The starting design is a 78-residue minibinder that lays two helices against an S24 family peptidase from Burkholderiales. Structures are computed, and each change in binding reflects how a structure prediction model judges the variant's interface, not a measurement.

Target sequence: MVPAPATPSNAVAFGTNKIRDVFVVGKGNGGLMAERVWSDGDYPVGATDECAEVATSDPQAFLVLVEGDSMSPRYNRGEYALVEPQTEPELEDDVLVRLATGQTMIKRLLSRRDGWRFGSYNSAETLHYRAGEVSWVYYVAHPIPRRKIKARC

Starting binder sequence: SEARREIIRAFQEQLGRIFEAQDEIFVRRLQALEASGEATEESVERLQRQNQREVQPFIEQAYADFARARGELRRAAQ

The predicted pose of the binder on its target:
């Protein structure tokens, strides 16, 4: 049944929260799913159909799998993180970081002075990178529980 | 349903390729900036932000292509 509050008929899509199908994108060697090797007839079960219905104002939003514990207890292994590329991150925001090497991680943004400083929730360790070592940084809005992920979107 | 899975996989791979291309372009432009002697923390940060902004239309297009492919599949299934 239709549960959502009605969006006014004249609502502008950009900048307005809408329930969107937001798809999981992997991480790795250049395409979050590209690191996997496919042969004729092989198809990873569940990985290509995964999405969640999420309220977001970002039509380019995507999800990533949380694989580590460094951001626990806010982001837990096996949950997902909602990435909103159109939002500029601010200090203390959670971010998805891509190093120039292709490595991708979820961290807390601590400083943008003299490059980048990142932290974690489950560790006092601070990571420092020069500006040229970080390829891109996208805003992470909040976690998404695994139970909200659907395989047939 | 095999067609639906293929469309979803193609979309996810397209997004992955877009992010990978973003990496490659950033590195190439950074190298050029360094070679010209104009690389500073500020100019590299500016390059990084510009590169992110320039990628946005490609992400948007990937979503548009995905929505169109799903719509065509839905019509064909009727």
């Amino acid at each position: 049944m239709v549960p959502a509050p009605a969006t006014p008929s004249n609502a502008v899509a950009f900048g307005t929260n809408k329930i969107r199908d937001v798809f999981v994108v992997g991480k790795g060697n250049g395409g979050l799913m590209a690191e996997r090797v496919w042969s004729d007839g092989d198809y990873p079960v569940g990985a290509t159909d995964e999405c969640a219905e999420v309220a977001t104002s970002d039509p380019q939003a995507f999800l990533v799998l949380v694989e580590g514990d460094s951001m626990s207890p806010r982001y837990n292994r096996g949950e997902y993180a909602l990435v909103e590329p159109q939002t500029e991150p601010e200090l203390e925001d959670d971010v998805l970081v891509r190093l120039a090497t292709g490595q991708t991680m979820i961290k807390r943004l601590l400083s943008r002075r003299d490059g980048w400083r990142f932290g974690s929730y489950n560790s006092a360790e601070t990571l420092h990178y020069r500006a040229g070592e970080v390829s891109w940084v996208y805003y992470v809005a909040h976690p998404i529980p695994r139970r909200k992920i659907k395989a047939r979107c | 349903s095999e067609a639906r899975r293929e469309i979803i996989r193609a979309f996810q791979e397209q997004l992955g390729r877009i992010f990978e291309a973003q990496d490659e372009i950033f590195v190439r432009r950074l190298q050029a900036l360094e070679a010209s002697g104009e690389a500073t923390e500020e100019s590299v940060e500016r390059l990084q932000r510009q590169n992110q902004r320039e990628v946005q239309p490609f992400i948007e297009q990937a979503y548009a292509d995905f929505a169109r492919a799903r719509g065509e599949l839905r019509r064909a299934a009727q």

On the binder's first helix, Phe19 rests against the target's Phe62, Trp136 and Tyr138, while Asp23 pairs with the target's Arg98. On the second, Gln52 hydrogen-bonds to the backbone of the target's Val137, and Arg70 pairs with the target's Asp21. Each variant applies its swaps to the running best, initially this design.

Glu20Asp shortens a first-helix acid that only grazes the target's Asn29, Gly30 and Arg98. The variant shows much poorer predicted binding. The model cannot place it reliably, which such faint original contacts do not explain.

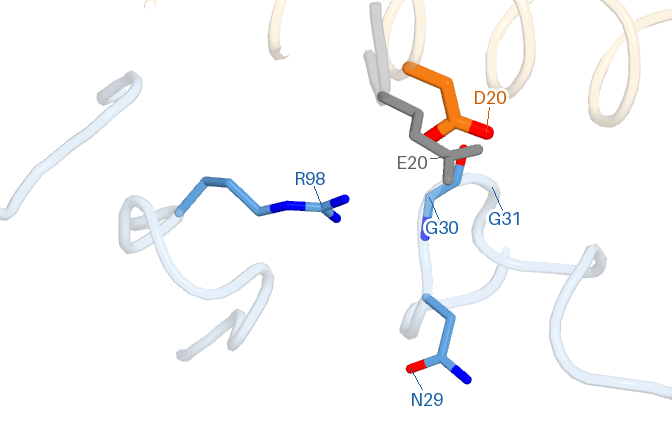
Glu20Asp near the target's Asn29, Gly30 and Arg98, with the old side chain gray, the new one orange and target residues blue. Dashes in these pictures mark polar contacts in a single prediction; some don't hold up in repeat predictions, and the text doesn't count them.

Leu15Val trims a first-helix contact with the target's Val25, and Arg49Tyr removes a second-helix charge close to the target's like-charged Arg112. Per the model, the pair probably impairs recognition of the target. Val15 still meets the target's Val25, while Tyr49 only brushes its Glu88. A smaller hydrophobic side chain may cost more than the relieved repulsion returns, but neither swap is isolated.

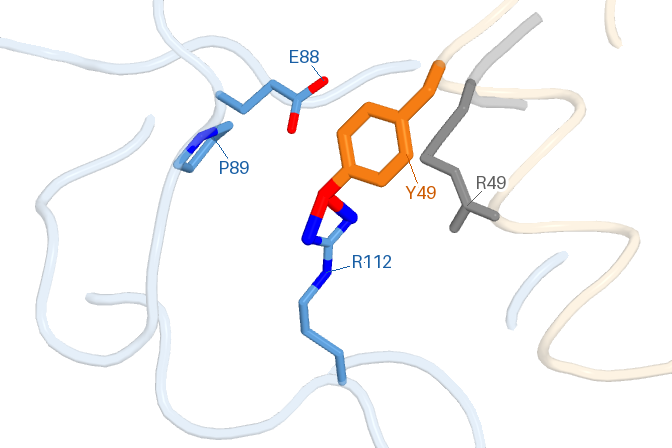
Arg49Tyr with the target's Glu88, Pro89 and Arg112.

Glu20Asp returns alongside Glu60Ala, which removes a second-helix acid that hardly reaches the target's Gln60. Predicted affinity stands above that of the running best, and both swaps are carried forward. Asp20 now forms a salt bridge with the target's Arg98, and the binder's Phe19 also reaches the target's Leu32. The bridge plausibly helps, yet Glu20Asp alone fared badly, and Ala60's marginal contact does not explain the difference.

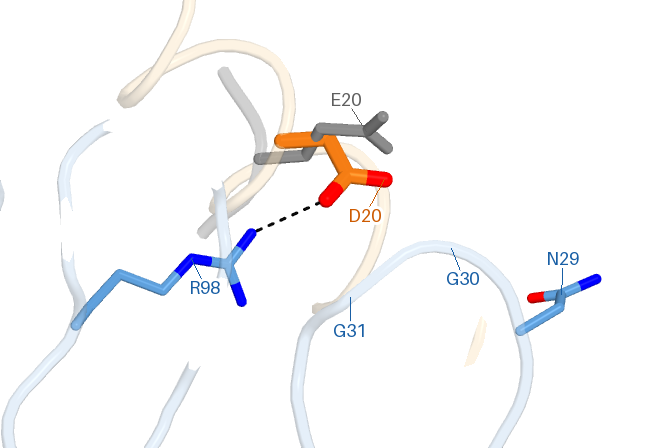
Glu20Asp with the target's Asn29, Gly30 and Arg98.

Gln52Val replaces the glutamine that lies against the target's Trp136 and Tyr138 and bonds to its Val137 backbone. Binding is expected to decrease sharply relative to the running best. No dependable placement emerges, probably because valine is too short for this contact and has no side-chain hydrogen bond to offer.

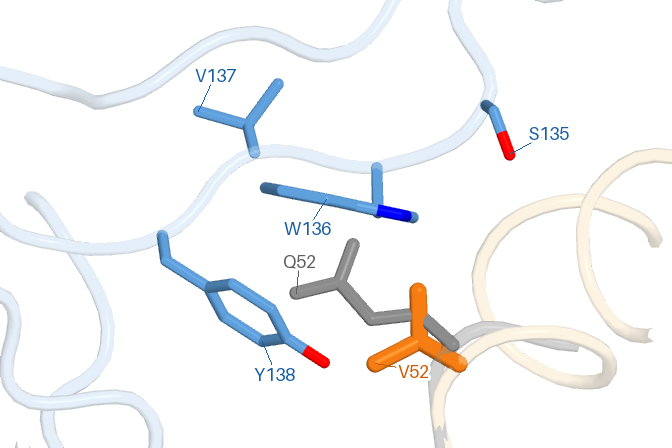
Gln52Val beside the target's Trp136, Val137 and Tyr138.

Gln48Leu and Phe66Ala alter two second-helix residues, one bonded to the backbone of the target's Ser135 and the other resting on its Phe23. The variant shows much poorer predicted binding, and its position on the target is uncertain. Losing the hydrogen bond, the aromatic contact or both could be responsible.

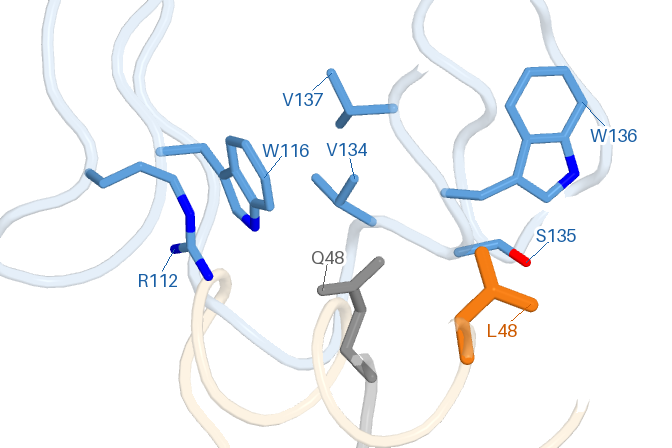
Gln48Leu near the target's Trp116, Val134 and Ser135.

Arg70Ile replaces the arginine that pairs with the target's Asp21 and bonds to its Cys153 backbone. Per the model, the swap probably impairs recognition. Ile70 holds no persistent contact, and the binder's Gln48 and Tyr63 each lose a backbone hydrogen bond to the target, despite gains at its Phe11 and Gln22. A short hydrophobic side chain seems ill suited to these polar partners.

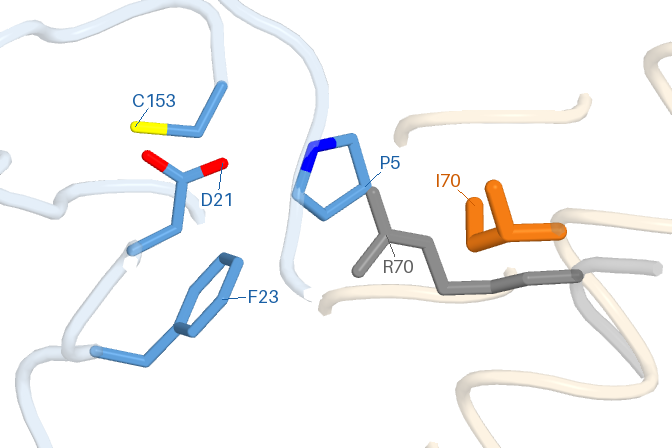
Arg70Ile with the target's Asp21, Phe23 and Cys153.

Ile8Glu and Phe19Arg put charges on the first helix, where Ile8 touches the target's Phe23 and Phe19 sits among its Leu32, Phe62, Trp136 and Tyr138. Predicted affinity stands far below that of the running best. The model finds no reliable arrangement. Burying either charge against a hydrophobic surface is likely costly.

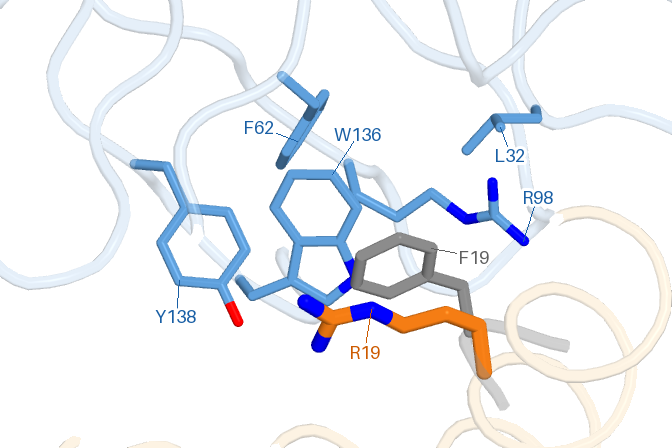
Phe19Arg among the target's Leu32, Phe62, Trp136 and Tyr138.

Arg4Lys changes a residue at the start of the first helix that leans on the target's Cys153. Binding is expected to decrease relative to the running best. Lys4 only skims the target's Arg152 and Cys153. Since the charge is preserved, arginine's reach and broad, flat tip may be what matters.

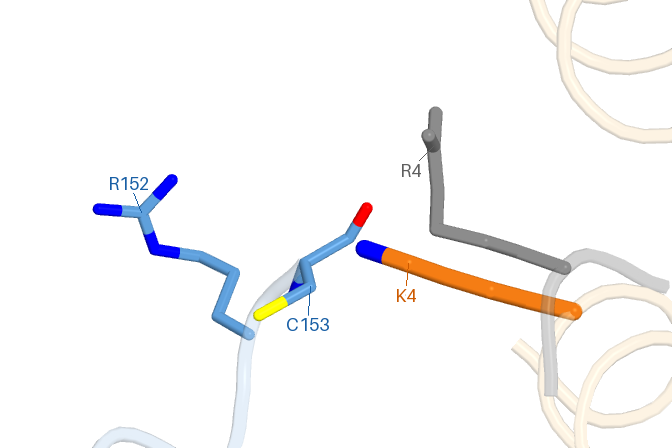
Arg4Lys beside the target's Arg152 and Cys153.

Arg70Tyr puts an aromatic ring in place of the arginine linked to the target's Asp21 and Cys153. The variant shows much poorer predicted binding. Tyr70 keeps the backbone hydrogen bond but not the salt bridge. Both replacements here forfeit that charge pair, suggesting it matters in this design, though the contacts do not explain why tyrosine fares worse than isoleucine.

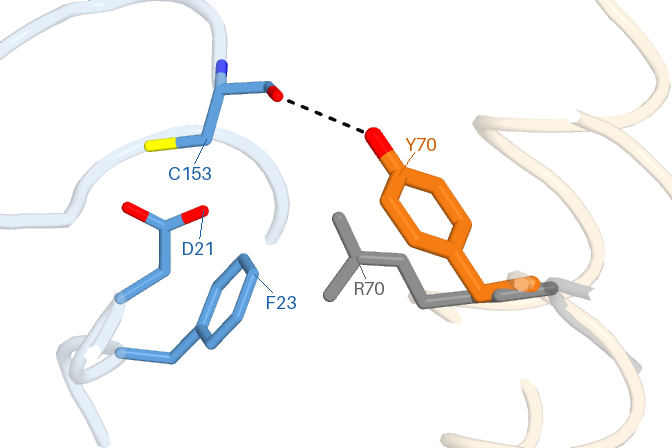
Arg70Tyr with the target's Asp21, Phe23 and Cys153.

Glu41Val and Glu45Tyr remove two second-helix acids. Glu41 lightly contacts the target's Asp114, Gly115, Arg130 and Ala131, while Glu45 forms a salt bridge with its Arg112. Per the model, the pair probably impairs recognition severely, leaving the binder's placement unresolved. Losing negative charge beside these arginines is a plausible cause, although the swaps cannot be separated.

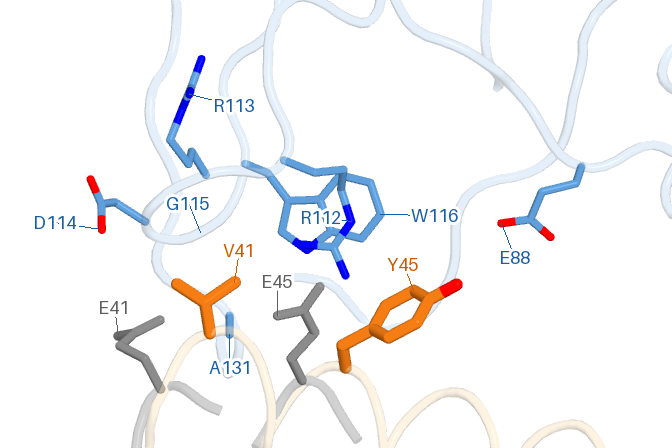
Glu41Val and Glu45Tyr near the target's Arg112, Asp114, Gly115 and Ala131.

Phe19Tyr adds a hydroxyl to the ring lodged in the target's aromatic patch, and Gln48Glu charges the residue bonded to the target's Ser135 backbone. Predicted affinity stands far below that of the running best, with no trustworthy complex. The hydroxyl may be hard to bury, and glutamate cannot donate a hydrogen bond as glutamine does. Either could suffice.

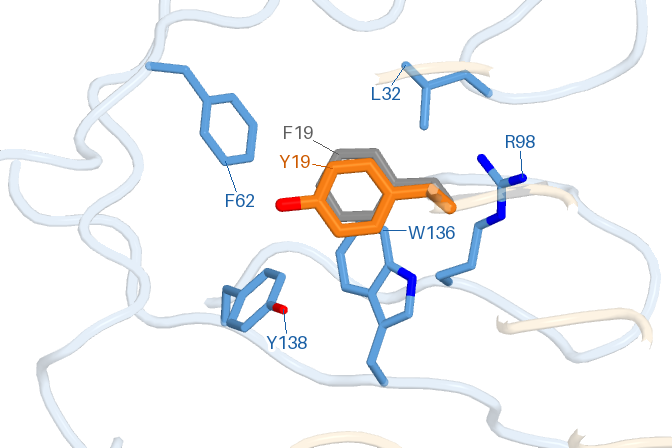
Phe19Tyr among the target's Leu32, Phe62, Trp136 and Tyr138.

Phe19Val shrinks that same ring, while Phe26Trp enlarges a first-helix ring lying against the target's Ala100, Gly132 and Ser135. Binding is expected to decrease sharply relative to the running best. The model settles on no clear placement. Valine may underfill one site, or tryptophan may crowd the other.

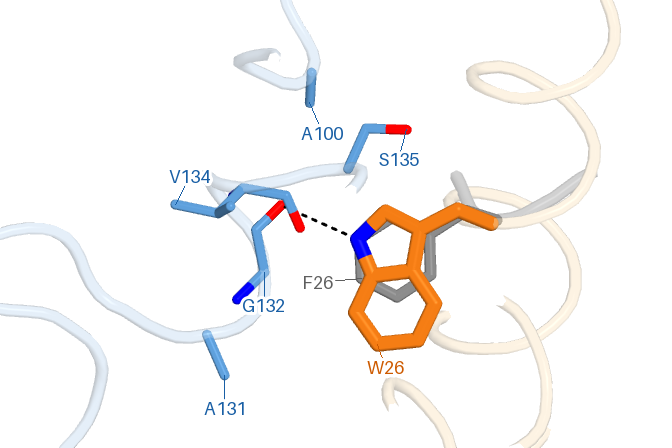
Phe26Trp with the target's Ala100, Gly132 and Ser135.

Phe19Ala, made alone, removes the ring from among the target's Leu32, Phe62, Trp136 and Tyr138. The variant shows much poorer predicted binding. The binder adopts a different pose, in which the Ala19 backbone hydrogen-bonds to the target's Arg130. This suggests that the phenylalanine anchors the original arrangement, consistent with every other variant at this position.

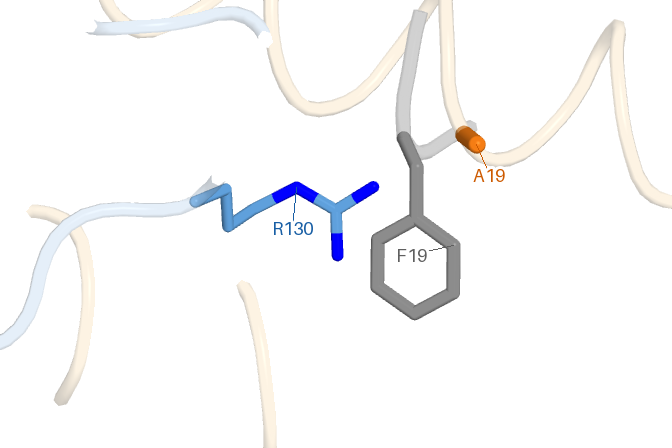
Phe19Ala with the target's Arg130.

Phe26Tyr adds a hydroxyl beside the target's Ala100, Gly132 and Ser135, and Glu45Gln neutralizes the partner of its Arg112. Per the model, the pair probably impairs recognition. Tyr26 bonds to the backbone of the target's Ala131 but leaves Ala100, and Gln45 bonds to the backbone of the target's Arg112 and Gly115. These new bonds apparently do not repay the lost salt bridge and packing, though neither swap can be singled out.

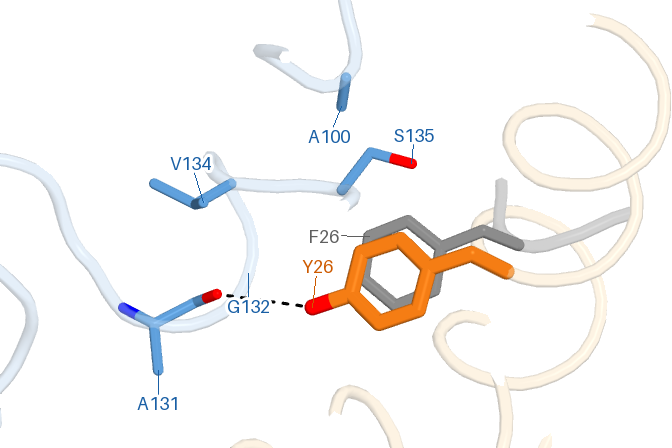
Phe26Tyr with the target's Ala100, Ala131, Gly132 and Ser135.

Gln12Tyr and Gln52Val replace a glutamine on each helix. Gln12 bonds to the backbone of the target's Val24 and Thr48, and Gln52 to that of its Val137. Predicted affinity stands far below that of the running best, and the pose is indeterminate. Gln52Val alone had a similar effect, so little can be concluded about Tyr12.

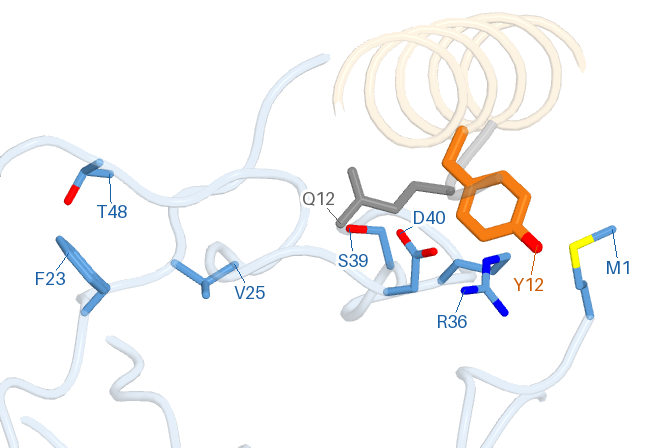
Gln12Tyr near the target's Phe23, Val25 and Thr48.

Asp23Thr neutralizes a first-helix acid that pairs with the target's Arg98 and hydrogen-bonds to its Ser135. Binding is expected to increase greatly relative to the running best, and the swap is carried forward. Thr23 nestles against the target's Ala100 and Ser135 and bonds to both Ser135 and Trp136. The binder's Phe19, Gln22 and Phe26 gain contacts, while its Gln12 and Gln52 lose some packing. Threonine's methyl and hydroxyl probably suit this partly nonpolar spot, with the binder's Asp20 still there to pair with the target's Arg98.

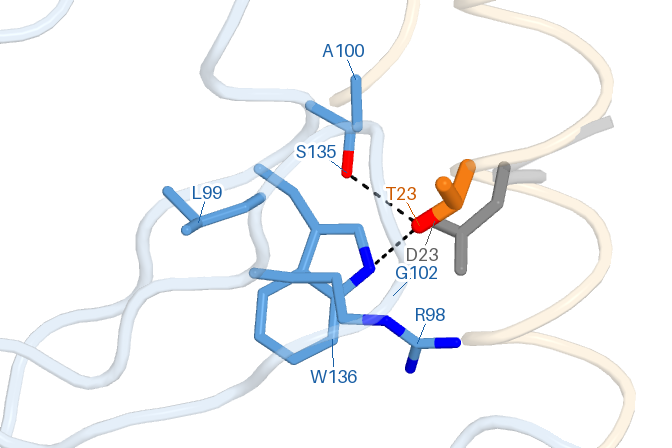
Asp23Thr with the target's Arg98, Ala100, Ser135 and Trp136.

Gln12Asn shortens the residue bonded to the target's Val24 backbone, and Val55Arg enlarges a second-helix residue at the fringe of its Tyr138. The variant shows much poorer predicted binding and cannot be positioned with confidence. Asparagine may fall short of its partner, or arginine may crowd the aromatic patch.

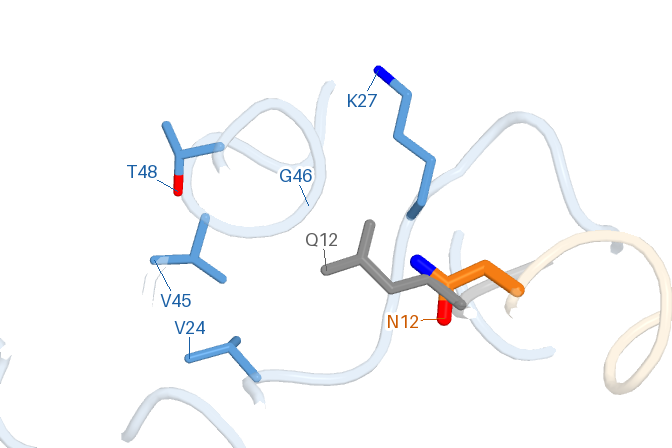
Gln12Asn near the target's Val24 and Thr48.

Glu45Ile and Gln48Tyr replace the residues that engage the target's Arg112 and Ser135 backbone, respectively. Per the model, the pair probably impairs recognition severely. No reliable complex results. Giving up a salt bridge and a well-placed amide for largely nonpolar side chains is the likely cost, in unknown shares.

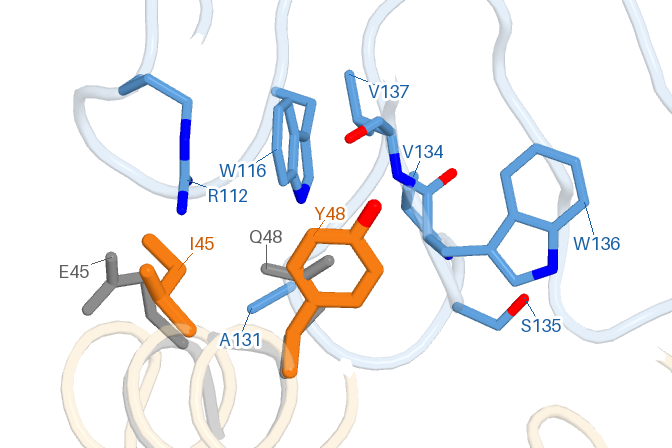
Glu45Ile and Gln48Tyr near the target's Arg112, Trp116 and Ser135.

The overall best design carries Glu20Asp, Asp23Thr and Glu60Ala. Its interface is modelled with confidence, and its predicted binding is far better than that of the start.

Final binder sequence: SEARREIIRAFQEQLGRIFDAQTEIFVRRLQALEASGEATEESVERLQRQNQREVQPFIAQAYADFARARGELRRAAQ

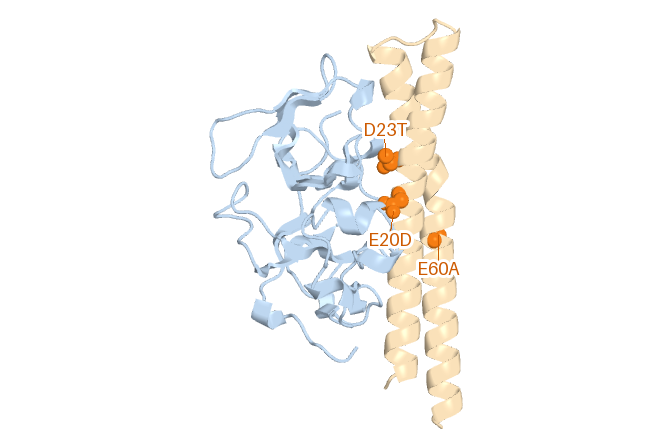
The final complex, with the target pale blue, the binder pale orange and side chains that differ from the start as orange spheres.

The predictions favor a binder built around the target's strand from Ser135 to Tyr138. Single swaps give the clearest support to phenylalanine at binder position 19 for the aromatic patch, threonine at 23 for the target's Ala100, Ser135 and Trp136, and glutamine at 52 for its Val137 backbone. Aspartate at 20 supplies the charge for the target's Arg98, but is favored only in company with alanine at 60. Arginine is preferred at 4 and 70, although the final model no longer shows the latter's salt bridge with the target's Asp21.

Paired swaps give weaker support for keeping the binder's hydrophobic Ile8, Leu15, Phe26 and Phe66, its backbone-bonding Gln12 and Gln48, and Glu45 opposite the target's Arg112. The predictions argue against shrinking the Phe19 anchor, bringing charge onto hydrophobic contacts, or trading well-placed amides and charges for nonpolar side chains.